Side-chain substitutions in a minibinder against a DUF4440 protein

The surface covered by the binder lay on a DUF4440 domain-containing protein from Micromonosporaceae. It took in parts of the target's helices, the glycine-containing loops beside them and a little of one strand, and it mixed charged and nonpolar side chains with exposed backbone. The binder was a helical miniprotein of 94 residues that met this surface with its first and fourth helices. All structures and changes in binding described here were computed, and none was measured in the laboratory.

Target sequence: MPDSEAERPATDRLDADPVDAGPVDAGRLEADLLAAEQALQTAQRHGDVAALDVLLDDRLIAIGPDGGRYTKQDDLDAYRMGSSVVEDLLQESLEHLIAGHTGVTFFTGTVSGTFGGEPVTARMRYTRTWTHTGGRWRILAAHIAPA

Starting binder sequence: SEKARKRFTLLKKAGLGVLRKIIKDVGDRDLGVVAEAKRMMEEVEKLTGPADMRELVRLMKKAAELHLASSKDEFVKGRVQRYIEYLDELEAAS

The first trial made the substitution L10P in helix 1, where the leucine rested against target M81 and S83. Compared with the starting design, the variant was predicted to bind less well, and it was set aside. It could not be placed reliably on the target. Proline lacks a backbone amide hydrogen and probably disturbed the helix, besides removing the leucine's packing surface.

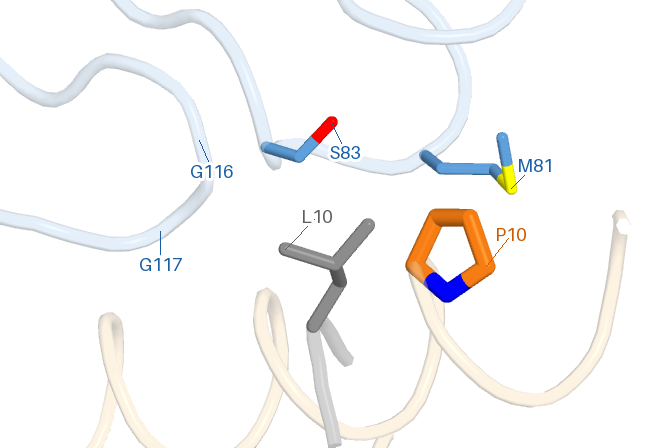
L10P beside target M81, S83, G116 and G117, with the old side chain in gray, the new one in orange and target residues in blue. Only one of the repeated predictions is pictured each time, with dashes for its possible hydrogen bonds; the text goes by what most predictions agree on, which may be fewer bonds.

K13T replaced a helix 1 lysine that only grazed target G117 and E118. Predicted affinity turned out higher, and the variant became the running best. The threonine lay against target G116, while binder R20 gained a hydrogen bond to the backbone of target G117, a salt bridge with E118 and contact with P119. The benefit may have come from this wider engagement of the loop more than from threonine itself.

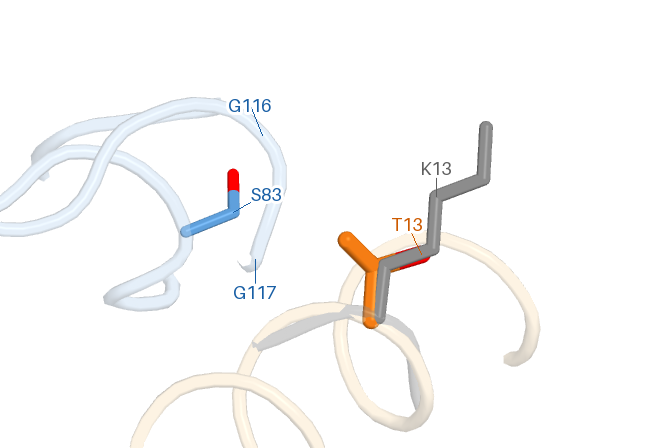
K13T near target S83, G116 and G117, with the old binder laid onto the new pose.

The next trial combined R7V and L10F in helix 1 with F75Y in helix 4. The arginine had touched target M81, the leucine D77 and M81, and the phenylalanine R45 and H46. The modelled interface bound far worse, and all three substitutions were dropped. No dependable arrangement of the complex emerged, and the loss could not be assigned to any one change.

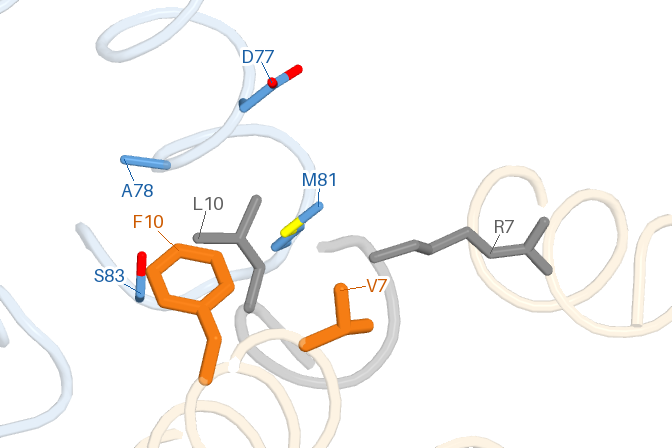
L10F and R7V with target D77, A78, M81 and S83.

F75I changed only the phenylalanine that leaned on target R45 and H46. Set against the running best, the variant showed superior predicted binding and was carried forward. Isoleucine kept the contact with H46. Binder R82 gained a hydrogen bond to the backbone of target G47, and binder E89 a salt bridge with target R80, although helix 1 gave up some contacts. A smaller nonpolar side chain may have let helix 4 settle more favorably.

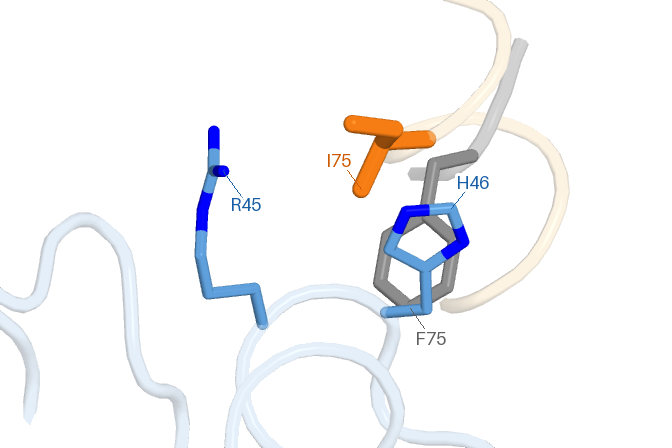
F75I beside target R45 and H46, with the old binder superimposed on the new pose.

Farther along helix 4, Y86I replaced a tyrosine that lay across target R80 and M81. Computed affinity came out far lower, so the tyrosine stayed. Isoleucine reached R80 but not M81, and among other shifts binder R82 lost its bond to target G47. The short, branched side chain apparently could not span both long target side chains as the ring had.

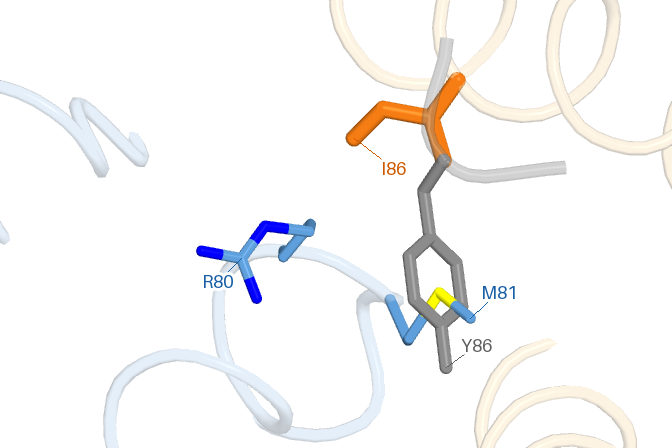
Y86I with target R80 and M81.

I75Q put a polar amide in place of the isoleucine that touched target H46. The resulting interface was predicted to bind far worse, and isoleucine was retained. Glutamine merely brushed target R45 and E87, and the bonds to target G47 and R80 that had arrived with F75I disappeared. This suggested that nonpolar contact with H46, which both phenylalanine and isoleucine supplied, helped to seat the helix.

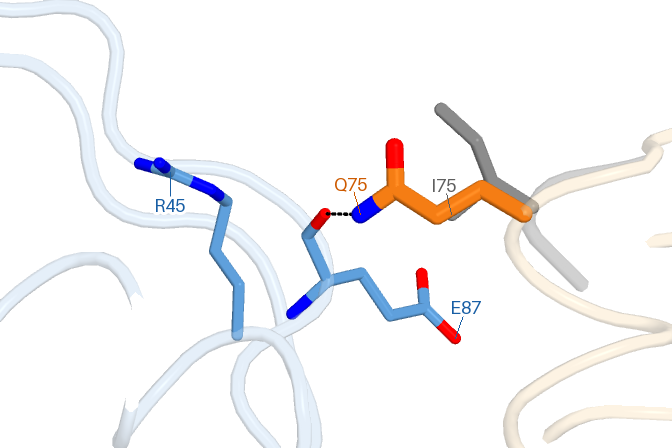
I75Q near target R45 and E87, with the old binder laid onto the new pose.

V80L enlarged a valine in binder helix 4 that had no consistent contact with the target. Beside the running best, its modelled binding was inferior, and it was discarded. Leucine made no lasting contact either. Binder T13 picked up target G117, but binder A14 left target M81 and the salt bridge to target R80 was lost. The effect was presumably indirect, perhaps through the binder's own packing.

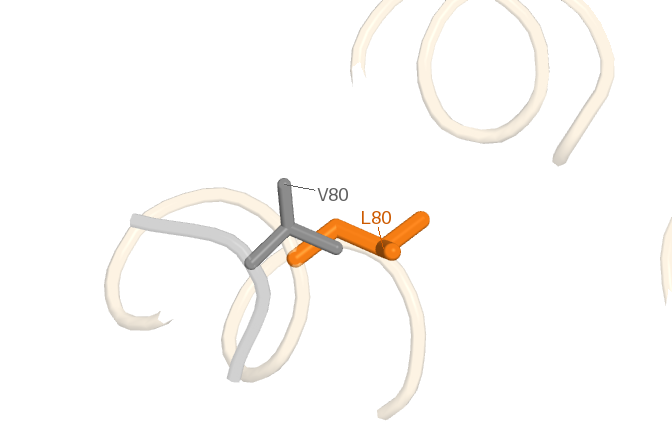
V80L, with no target residue close enough to be drawn.

R82Y exchanged the helix 4 arginine that hydrogen-bonded to the backbone of target H46 and G47. Expected affinity rose, and the variant became the running best. The tyrosine gave up those bonds and lay against target G47 and D48. Glycine leaves a loop's backbone accessible, and a flat ring may have covered it at less cost than fixing a flexible, charged arginine in place.

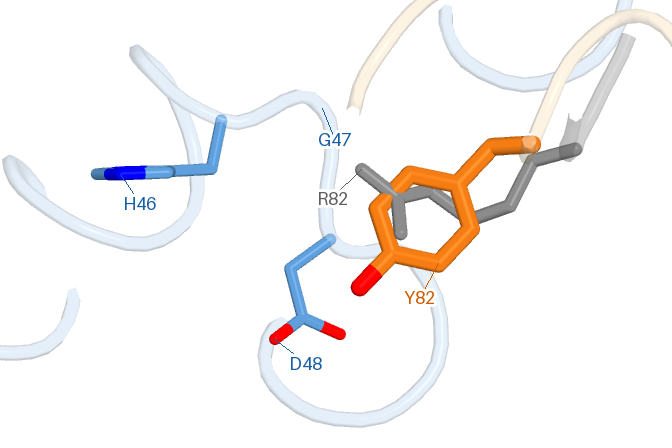
R82Y with target H46, G47 and D48.

T13K restored the original lysine in place of the threonine, which by then rested on target G117. The computed interface bound better, and the lysine was kept. It now touched both G117 and E118 and formed a salt bridge with the glutamate. Since the opposite substitution had helped earlier, the preference seemed to depend on context: the intervening changes in helix 4 may have brought the two charges within reach.

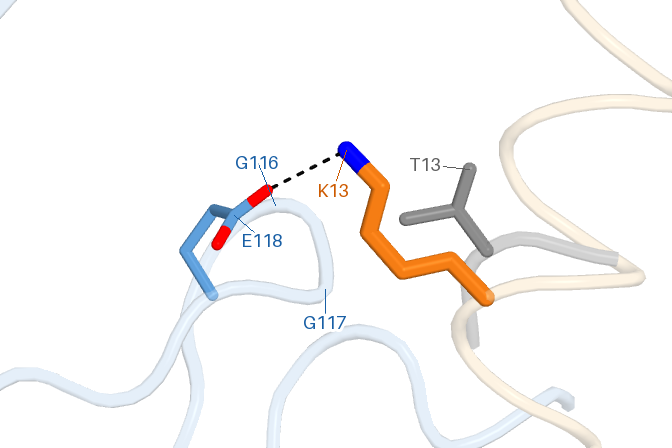
T13K with target G116, G117 and E118.

L87F altered a helix 4 leucine that made no regular contact with the target. In predicted binding, the variant was about level with the running best, which remained in place. The phenylalanine reached target M81, binder R79 met target V85, and binder K21 and Y82 gained hydrogen bonds to target T114 and D48, respectively. Why these additions brought no clear benefit was not evident from the contacts.

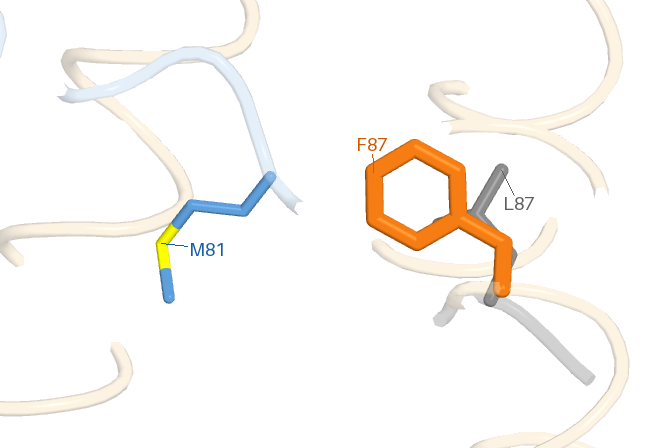
L87F beside target M81.

A14Q lengthened a helix 1 alanine that sat against target M81, G82 and S83. Modelled affinity turned out far lower, and the substitution was rejected. The variant had no well-defined position on the target. The helix approached the target closely here, probably leaving room for a methyl group but not for glutamine.

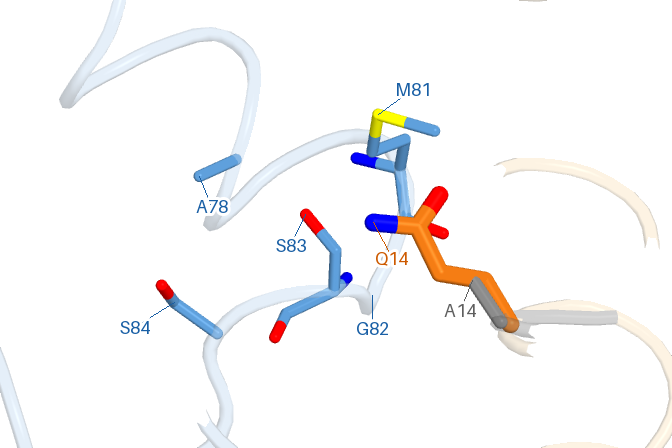
A14Q near target A78, M81, G82, S83 and S84, with the variant laid onto the earlier design's pose.

Y86W placed a larger aromatic group where the tyrosine now touched target D77, R80 and M81. This interface was expected to bind far worse, and the running best stood. No reliable complex was obtained. Aromatic character alone was evidently insufficient, perhaps because the indole was too broad for a site that isoleucine had underfilled.

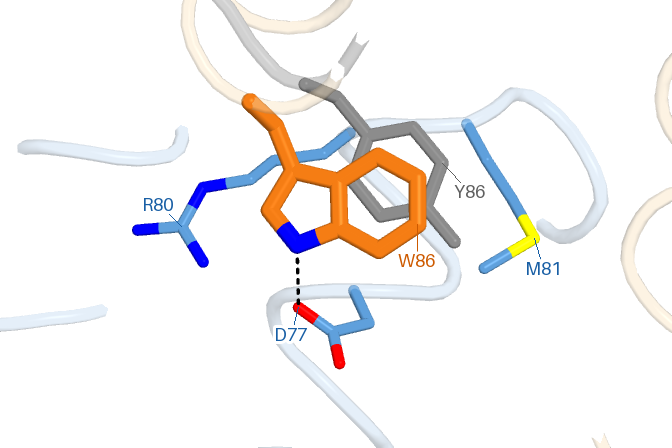
Y86W with target D77, R80 and M81.

Another trial joined L11F and V18N in helix 1 with L87F in helix 4. Binder L11 had touched target M81, whereas V18 and L87 had no persistent partner on the target. Against the running best, predicted binding was superior, and all three substitutions were carried forward. Both phenylalanines lay against M81, and the asparagine hydrogen-bonded to its backbone. The contacts with target D48, V85 and T114 seen with L87F alone returned, while binder L10 left M81, binder K21 lost a salt bridge with target E87, and binder R79 lost its bond to the backbone of target R45. Because L87F alone had made little difference, the gain probably required L11F, V18N or both. Methionine packs well against aromatic rings, so a fuller enclosure of M81 was a plausible cause.

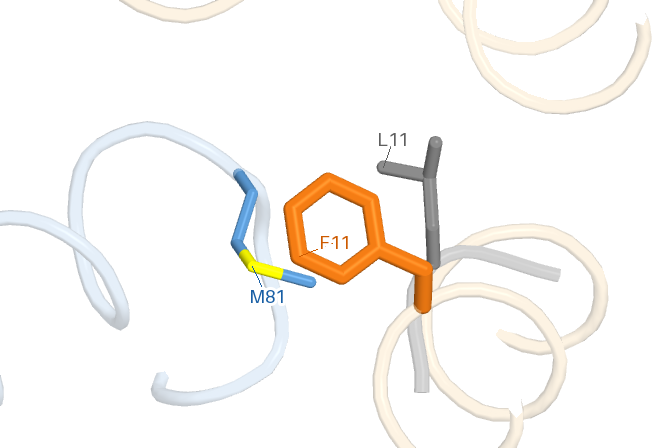
L11F beside target M81.

Y86N put a small polar residue in place of the tyrosine covering target D77, R80 and M81. Predicted affinity fell sharply, and tyrosine was again retained. The variant could not be positioned with any certainty. Asparagine can form hydrogen bonds, but it probably lacked the reach and flat surface that this site needed.

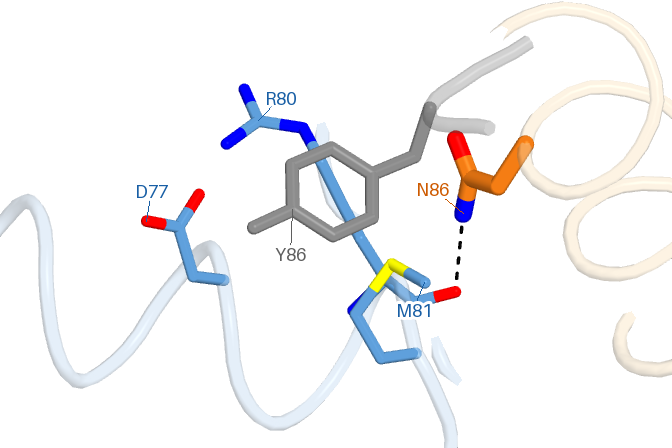
Y86N with target D77, R80 and M81.

K21H replaced the helix 1 lysine that lay along target V85 and hydrogen-bonded to T114. The modelled interface bound about as well as before, and the running best was unchanged. Histidine only skimmed target E87, while binder K24 formed a salt bridge with that glutamate, which may have offset the lost contacts.

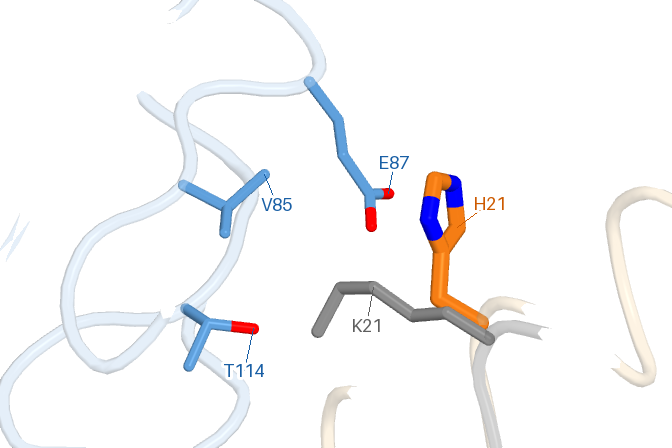
K21H with target V85, E87 and T114.

The best design overall carried L11F, V18N, F75I, R82Y and L87F, with lysine back at position 13. It was predicted to bind far better than the starting design, and its interface was modelled with confidence.

Final binder sequence: SEKARKRFTLFKKAGLGNLRKIIKDVGDRDLGVVAEAKRMMEEVEKLTGPADMRELVRLMKKAAELHLASSKDEIVKGRVQYYIEYFDELEAAS

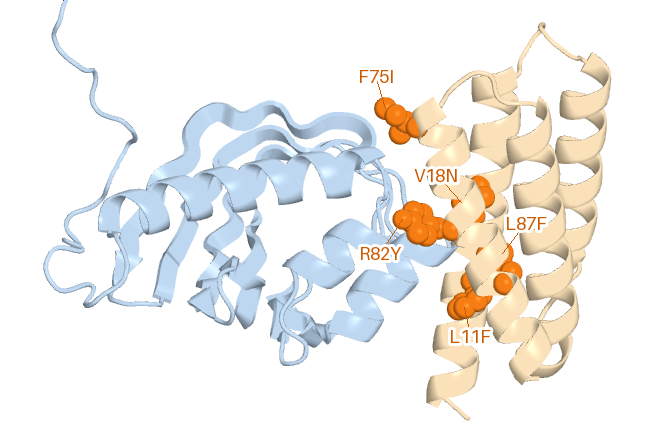
The whole final complex, with the target in pale blue, the binder in pale orange and the side chains that differ from the start as orange spheres.

The predictions favored a binder that surrounded target M81, with aromatic side chains at binder positions 11, 83, 86 and 87 and an asparagine at 18 bonded to the methionine's backbone, although the separate worth of positions 11, 18 and 83 was not tested. The strongest preferences were for tyrosine at 86 across target D77, R80 and M81, a small alanine at 14 against the loop at target S83, and a compact nonpolar residue at 75 on target H46. Tyrosine at 82 suited the region around target D48, and lysine at 13 was favored once it could pair with target E118. Binder position 21 accepted either lysine or histidine. The predictions disfavored proline at binder position 10, glutamine at 14 or 75, leucine at 80, the combination of R7V, L10F and F75Y, and every replacement tried for Y86, whether smaller, larger or more polar.